# Nanobody variants against a RidA family protein

The target is a RidA family protein from Pseudomonadota: MSAKPPLSPARVVGNLVFTSGQLARGADGAIVAGGIEAQAKQVMANLAEVLADNGCTPADVVKVTAWLTDASYGAAFNAAYREVFGEPYPARSTVVSGLLAPDALIEVEAIALKP

The starting nanobody, numbered sequentially along its chain: EVQLVESGGGLVQAGGSLRLSCAASGSSFSAIISRWYRQAPGKQRELVASIVSEEYTSYVDSVKGRFTISRDNAENTLYLQMNSLKPEDTAVYYCWDFIAREGGEIYWGQGTQVTVSS

Predicted complex (target, then binder):
Amino acid sequence: MSAKPPLSPARVVGNLVFTSGQLARGADGAIVAGGIEAQAKQVMANLAEVLADNGCTPADVVKVTAWLTDASYGAAFNAAYREVFGEPYPARSTVVSGLLAPDALIEVEAIALKP
Amino acid sequence: EVQLVESGGGLVQAGGSLRLSCAASGSSFSAIISRWYRQAPGKQRELVASIVSEEYTSYVDSVKGRFTISRDNAENTLYLQMNSLKPEDTAVYYCWDFIAREGGEIYWGQGTQVTVSS
Repeated sequence: MSAKPPLSPARVVGNLVFTSGQLARGADGAIVAGGIEAQAKQVMANLAEVLADNGCTPADVVKVTAWLTDASYGAAFNAAYREVFGEPYPARSTVVSGLLAPDALIEVEAIALKP
Repeated sequence: EVQLVESGGGLVQAGGSLRLSCAASGSSFSAIISRWYRQAPGKQRELVASIVSEEYTSYVDSVKGRFTISRDNAENTLYLQMNSLKPEDTAVYYCWDFIAREGGEIYWGQGTQVTVSS
């Protein structure tokens, strides 16, 4: 890679972990094929990896913010979301927005509380 | 507890092939994302290949066209077929599973050594 973007994958303040927004990047750094269903799964795995690097699991997440490029993607996002999170679910904001990466359909960030 | 166990590593001449396997035990759920990482001596661990839902694959540029990741969910086993091996591929290879239905947990294997000689 030529240059790193000016962001940290996560920042820790006290017991709180704040992740950067995760995109559905695979091993080559590109957005994975397969549309919203594959991208949502990839984003959740990338998010879980950042959380694990900071001592957290999805069960530790208290807030999720998600950006989808189209309102019709909500069902696929919820399906991937339900596979990763359980009761009690994180507080959540989900909005429709453009994303800076041209092939990206979804971006997700989380705030977790270290156990 | 879920355990991931790699096998299939070893010593091979440049240009040869190896097939790595990673068997999961202790969970009734299949991973939805699986990955292979590798770490050469003195280097940082790097992501080599990733597969989503047995179907969508991605690879680091240095292995594209030579390595193939696949997953058999019926056998709960992840594979990495490594062809046209180069000395630069020498590393400890680790499997990695994300098993979402058990609270979204990441599991690592212990690693298997691959050594490619000229």

All structures here were computed, and each ranking is a prediction drawn from a modelled interface, not a measurement.

## 1. I32Y, S58I, G104M

We begin with I32Y, S58I and G104M, which together ranked far worse than the starting design, our baseline. No reliable pose emerged. In the baseline, Ser58 of CDR2 rested on the target's Gly26 and Ala27 and hydrogen-bonded to the Ala27 backbone. Isoleucine has no hydroxyl for that bond, a plausible cost, though the other swaps may also have mattered.

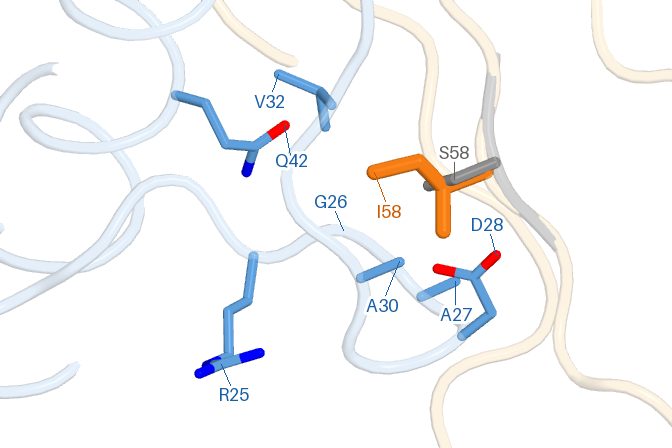
S58I overlaid on the baseline pose near target Gly26, Ala27 and Asp28, with the old side chain gray, the new one orange and target residues blue. Each close-up shows one of several predicted models, with close polar atoms joined by dashes; the text follows the consensus of the predictions, so the two can differ.

## 2. I32V, R35E, E105L

Combining I32V, R35E and E105L also ranked far worse, leaving the binding mode unresolved. Arg35 in CDR1 had made a hydrogen bond to target Asn46 and a salt bridge with Glu49. Glutamate there would set like charges face to face, making it the likeliest culprit.

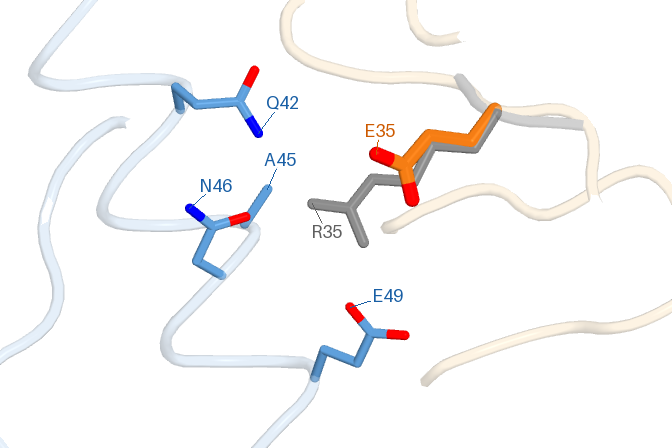
R35E overlaid on the baseline pose beside target Asn46 and Glu49.

## 3. F98H, G104S, I106F

Next came F98H, G104S and I106F, all in CDR3, and the variant ranked far worse. Its placement was uncertain. The binder's Phe98 had lain against a greasy helical patch of target Met44, Ala45, Ala48 and Val84, with its Ile106 on target Ala48 and Glu49. A more polar histidine and a bulkier phenylalanine may have suited this surface poorly.

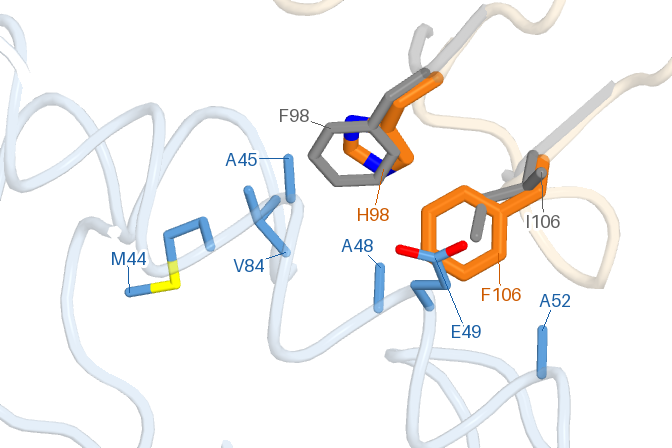
F98H and I106F overlaid on the baseline pose near target Met44, Ala48, Glu49 and Val84.

## 4. V52I, S58L, W96H

With V52I, S58L and W96H, the design ranked far worse and could not be placed reliably. The binder's Val52 had touched target Lys41, while its Trp96 only grazed Ala45 and Glu49. Leucine again removed the binder's Ser58 hydroxyl, but the individual effects cannot be separated.

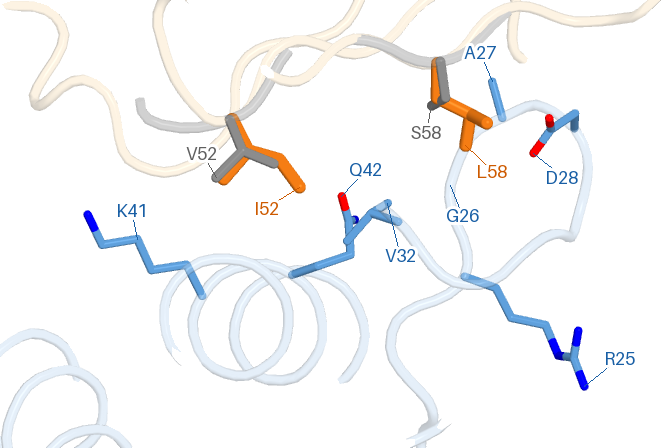
V52I and S58L overlaid on the baseline pose near target Ala27, Val32 and Lys41.

## 5. S50K, G104A

The pair S50K and G104A ranked far worse, with no dependable pose. The binder's Ser50 had only brushed target Ala27 and Gln42, and its Gly104 had skimmed Pro58 and Val84. Such faint contacts do not explain the result, though small residues can matter for the room they leave.

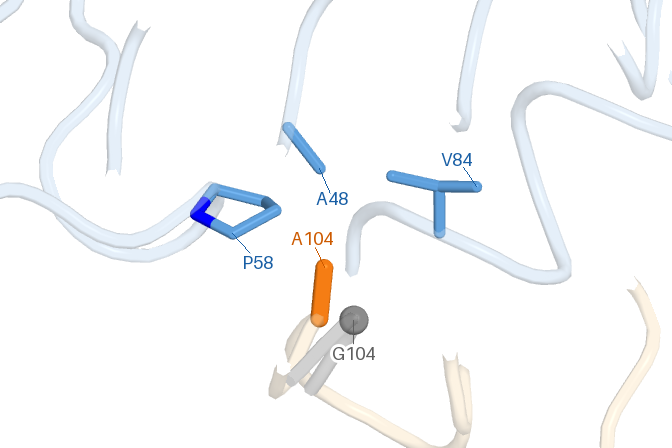
G104A overlaid on the baseline pose near target Ala48, Pro58 and Val84.

## 6. I33L, Y59M, A100Q

A variant carrying I33L, Y59M and A100Q ranked far worse as well. Ile33 in CDR1 had sat on target Lys41, Gln42 and Ala45, and Ala100 in CDR3 on Glu83. Different branching or added length may have spoiled either fit, but there was no trustworthy pose to check.

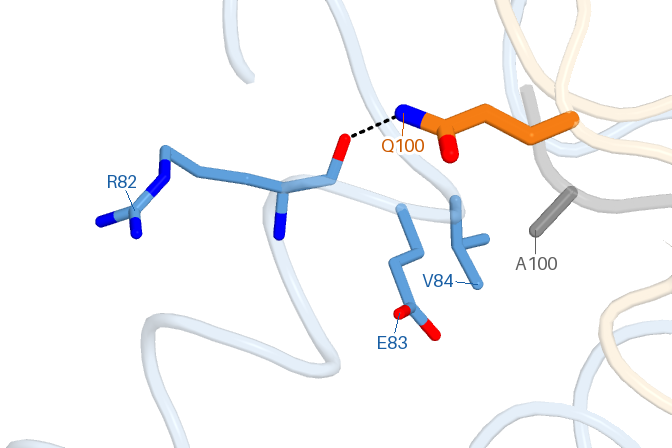
A100Q near target Arg82, Glu83 and Val84.

## 7. Y59V, G103W, G104Y

Y59V, G103W and G104Y yielded a variant that ranked far worse, its position unsettled. The CDR3 glycines had lightly touched the target around Pro58 and Val84. Replacing both with large aromatics could have crowded that surface or changed the loop's shape.

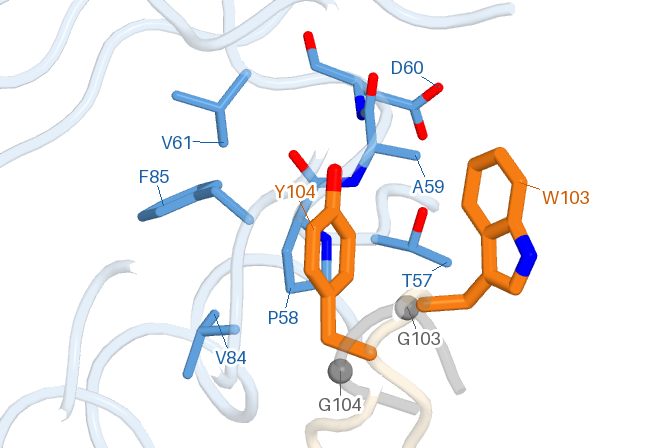
G103W and G104Y overlaid on the baseline pose near target Pro58, Ala59 and Val84.

## 8. S50K, Y59W

When S50K was paired with Y59W, the result ranked far worse and lacked a credible pose. Both CDR2 positions had made only glancing contact around target Ala27. The shared lysine links this result to variant 5, but it was never tested alone.

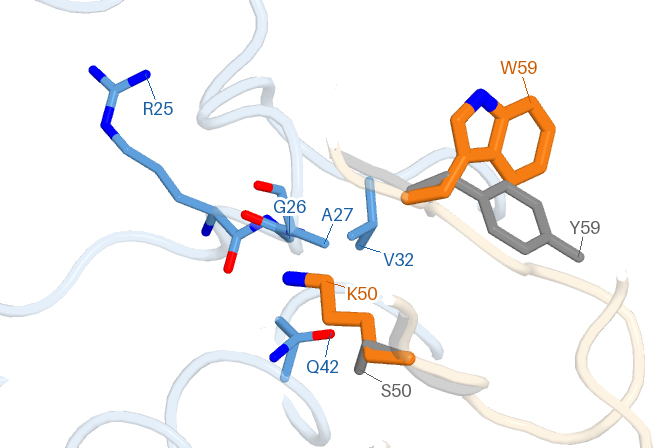
S50K and Y59W overlaid on the baseline pose near target Gly26, Ala27 and Gln42.

## 9. S50T, W96V, F98G

The swaps S50T, W96V and F98G ranked far worse together. No binding mode stood out. Glycine stripped away the binder ring that had covered target Met44, Ala45, Ala48 and Val84, and valine replaced another aromatic nearby, so lost hydrophobic packing is a reasonable inference.

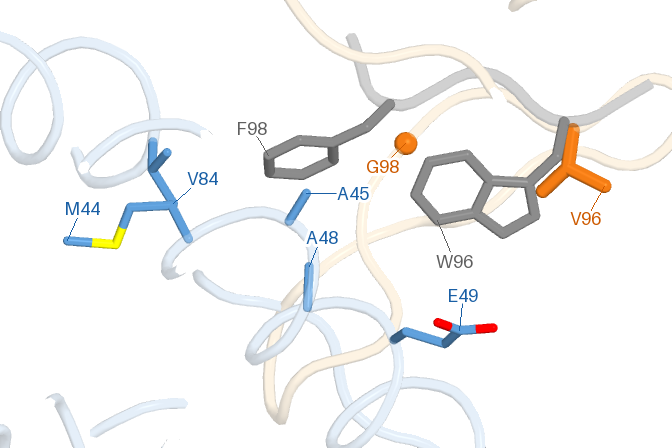
W96V and F98G overlaid on the baseline pose near target Met44, Ala45, Glu49 and Val84.

## 10. I33N, F98Y

Then came I33N with F98Y, ranking far worse and giving no firm placement. Both binder positions had rested on target Ala45. An amide and a hydroxyl are costly to bury without hydrogen-bond partners, which may be why this pair fared poorly.

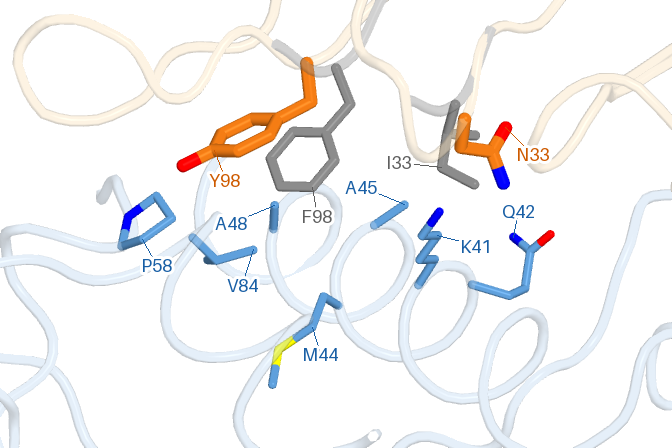
I33N and F98Y overlaid on the baseline pose near target Lys41, Met44, Ala45 and Val84.

## 11. S53T, F98N, G103S

The combination of S53T, F98N and G103S ranked far worse, and the pose was again doubtful. The binder's Ser53 had hydrogen-bonded to target Lys41, something threonine could in principle still do. Suspicion falls more on putting polar asparagine against the hydrophobic patch.

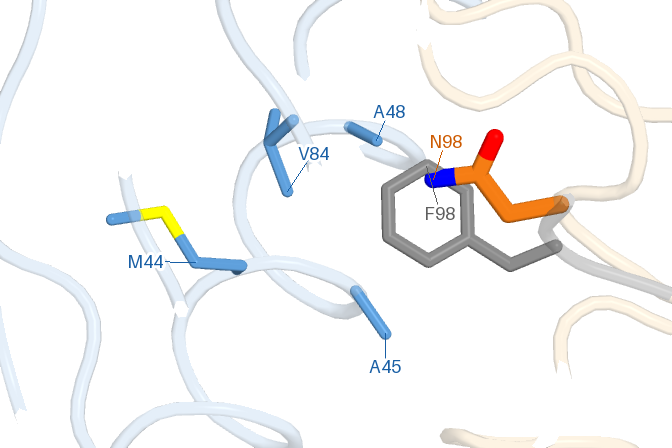
F98N overlaid on the baseline pose near target Met44, Ala45, Ala48 and Val84.

## 12. S58F, I106L

With S58F and I106L, the nanobody ranked far worse and had no convincing pose. Leucine reshaped the side chain that had met target Ala48 and Glu49. Phenylalanine, like the earlier replacements of binder Ser58, traded a small hydrogen-bonding group for hydrophobic bulk, which the target's Ala27 loop may not accommodate.

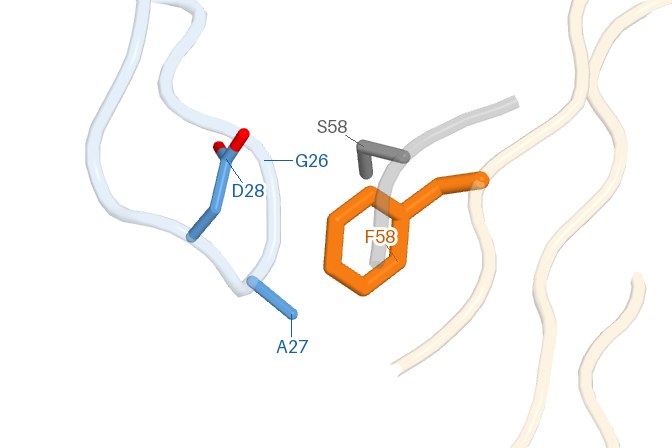
S58F near target Gly26, Ala27 and Asp28.

## 13. I33V, V52I, G103N

I33V, V52I and G103N together ranked far better, and all three were carried into a new baseline. The binder's smaller Val33 kept target Ala45 while letting go of Lys41 and Gln42. Its Ile52 retained Lys41 and reached on to Val32 and Ala38. Where glycine had barely met the target, Asn103 lay against Ala59 and Phe85 and hydrogen-bonded to the Gly86 backbone.

Fuller packing by CDR2 and a new CDR3 foothold could both have helped, but no swap can take the credit alone. Notice that V52I also appeared in variant 4: a poor combination does not condemn each of its members.

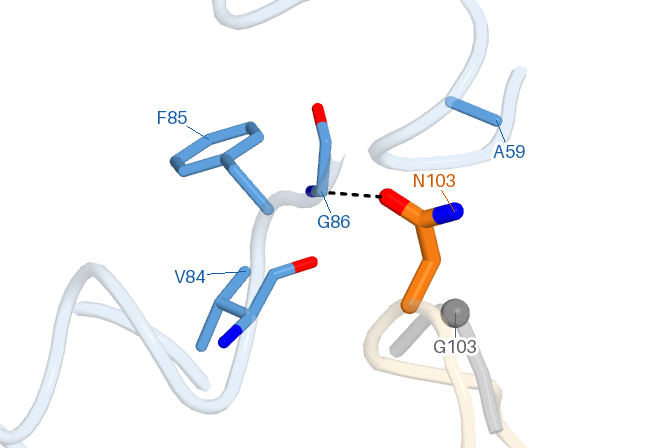
G103N near target Ala59, Phe85 and Gly86.

## 14. I52K, S53L, Y56N

On that baseline, the CDR2 swaps I52K, S53L and Y56N ranked far worse, without a reliable pose. Lysine brought a positive charge toward target Lys41, and leucine could not hydrogen-bond to it. Asparagine removed the binder ring that had covered target Ala33, Gly34 and Ala38. Any of these could have hurt.

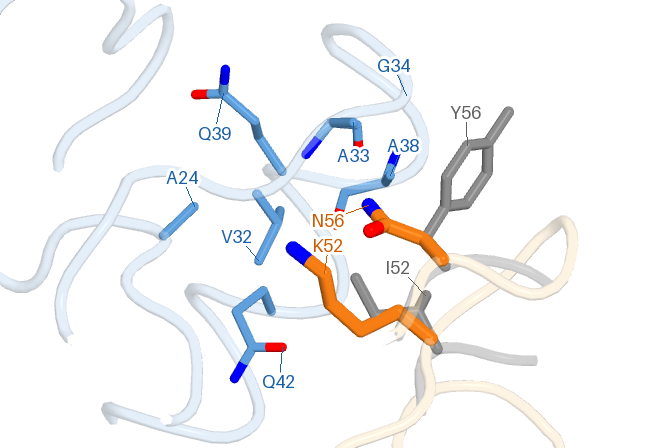
I52K and Y56N overlaid on the baseline pose near target Val32, Ala33, Gly34 and Ala38.

## 15. V33N, R35S

In CDR1, V33N plus R35S ranked far worse, leaving the placement uncertain. Asparagine replaced a nonpolar contact with target Ala45, and serine was too short and uncharged to reproduce arginine's links to Asn46 and Glu49. Both changes echo earlier poorly ranked variants at these positions.

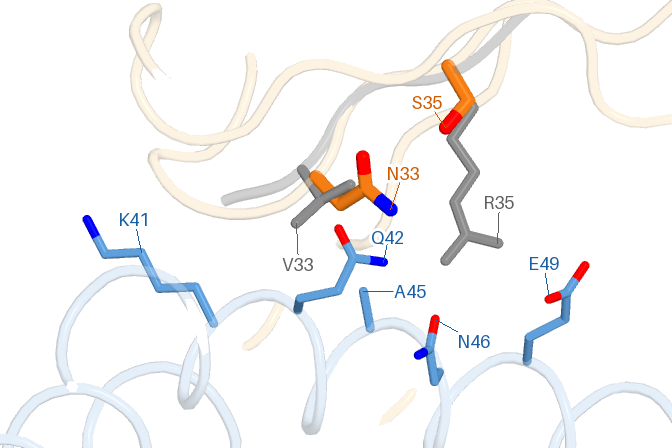
V33N and R35S overlaid on the baseline pose near target Ala45, Asn46 and Glu49.

## 16. S53D, N103L

The variant with S53D and N103L ranked better, and both swaps entered the baseline. The binder's Asp53 rested against target Lys41 and formed a salt bridge where serine had offered a hydrogen bond. Its Leu103 gave up asparagine's contacts with target Phe85 and Gly86, settling on Pro58 and Ala59 and making a backbone-to-backbone hydrogen bond with Glu83.

Nearby, binder Ala100 gained contact with target Val84, and binder Glu102 paired its backbone with those of Glu83 and Gly86. Charge pairing and a better-seated CDR3 are both plausible reasons for the gain.

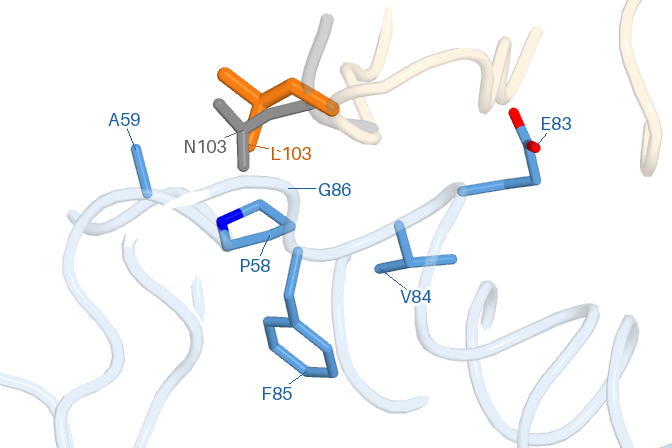
N103L near target Pro58, Ala59, Glu83 and Gly86.

## 17. F98W, R101K, L103V

F98W, R101K and L103V ranked far worse and were not kept. Here the new contacts could be read. The binder's Trp98 held target Met44 and Val84 and added Lys41 and Glu83, including a hydrogen bond to the Glu83 backbone, but lost Ala45 and Ala48. Lys101 made no lasting contact, where arginine had made little. Val103 touched target Phe85 instead of Pro58 and Ala59.

Binder positions 102 and 103 lost their backbone bonds to target Glu83, and binder Ala100 lost its packing. Some contacts appeared elsewhere, but they apparently did not make up for an unseated CDR3.

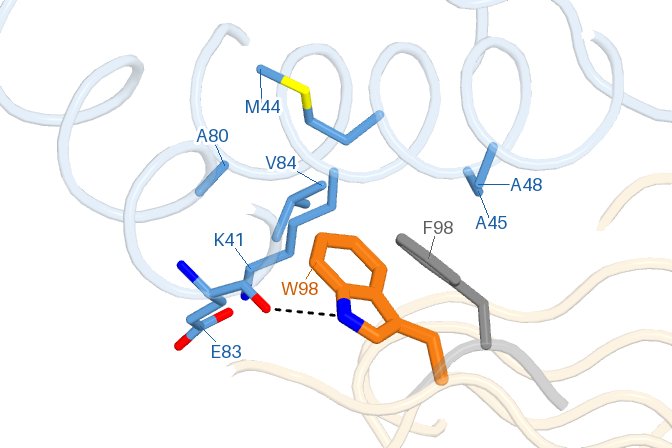
F98W near target Lys41, Met44, Glu83 and Val84.

## What this target wants

The best design was variant 16, which ranked far better than the start and had a confidently predicted interface. It carried I33V, V52I, S53D and G103L.

Its sequence: EVQLVESGGGLVQAGGSLRLSCAASGSSFSAIVSRWYRQAPGKQRELVASIIDEEYTSYVDSVKGRFTISRDNAENTLYLQMNSLKPEDTAVYYCWDFIARELGEIYWGQGTQVTVSS

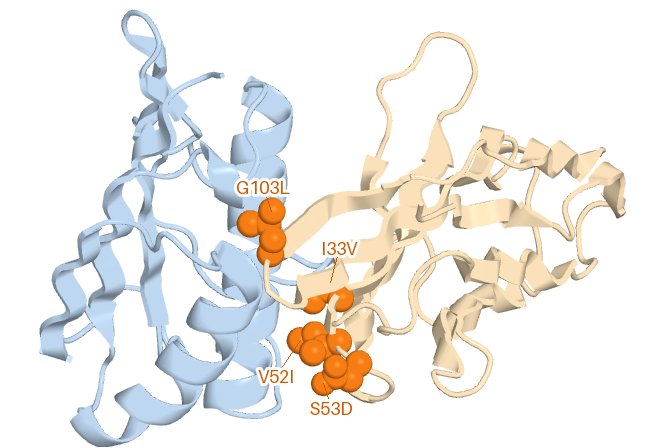
The whole final complex, with the target pale blue, the binder pale orange and side chains that differ from the start as orange spheres.

The predictions favored hydrophobic coverage of the target's helical face: binder Phe98 on Met44, Ala45, Ala48 and Val84, flanked by compact Val33 on Lys41 and Ala45, and Ile106 on Ala48 and Glu49. In CDR2, they favored Ile52 against target Val32, Ala38 and Lys41, with aromatic Tyr56 over Ala33, Gly34 and Ala38.

Around that packing, the favored design matched charges, with binder Arg35, Asp53 and Lys64 meeting target Glu49, Lys41 and Asp28 respectively. Binder Tyr37 hydrogen-bonded to target Glu49, and small, polar Ser58 to the Ala27 backbone. At the CDR3 tip, binder Leu103 covered target Pro58 and Ala59, while the backbone of binder residues 102 to 104 bonded to target Glu83, Val84 and Gly86.

The predictions disfavored every variant that replaced binder Phe98, Arg35, Ser58, Ser50 or Gly104, as well as those with asparagine at binder position 33. Because swaps always came in groups, these are cautions rather than isolated effects. On this evidence, avoid like charges facing each other, polar groups on the greasy patch, and bulk at binder positions 58 and 104.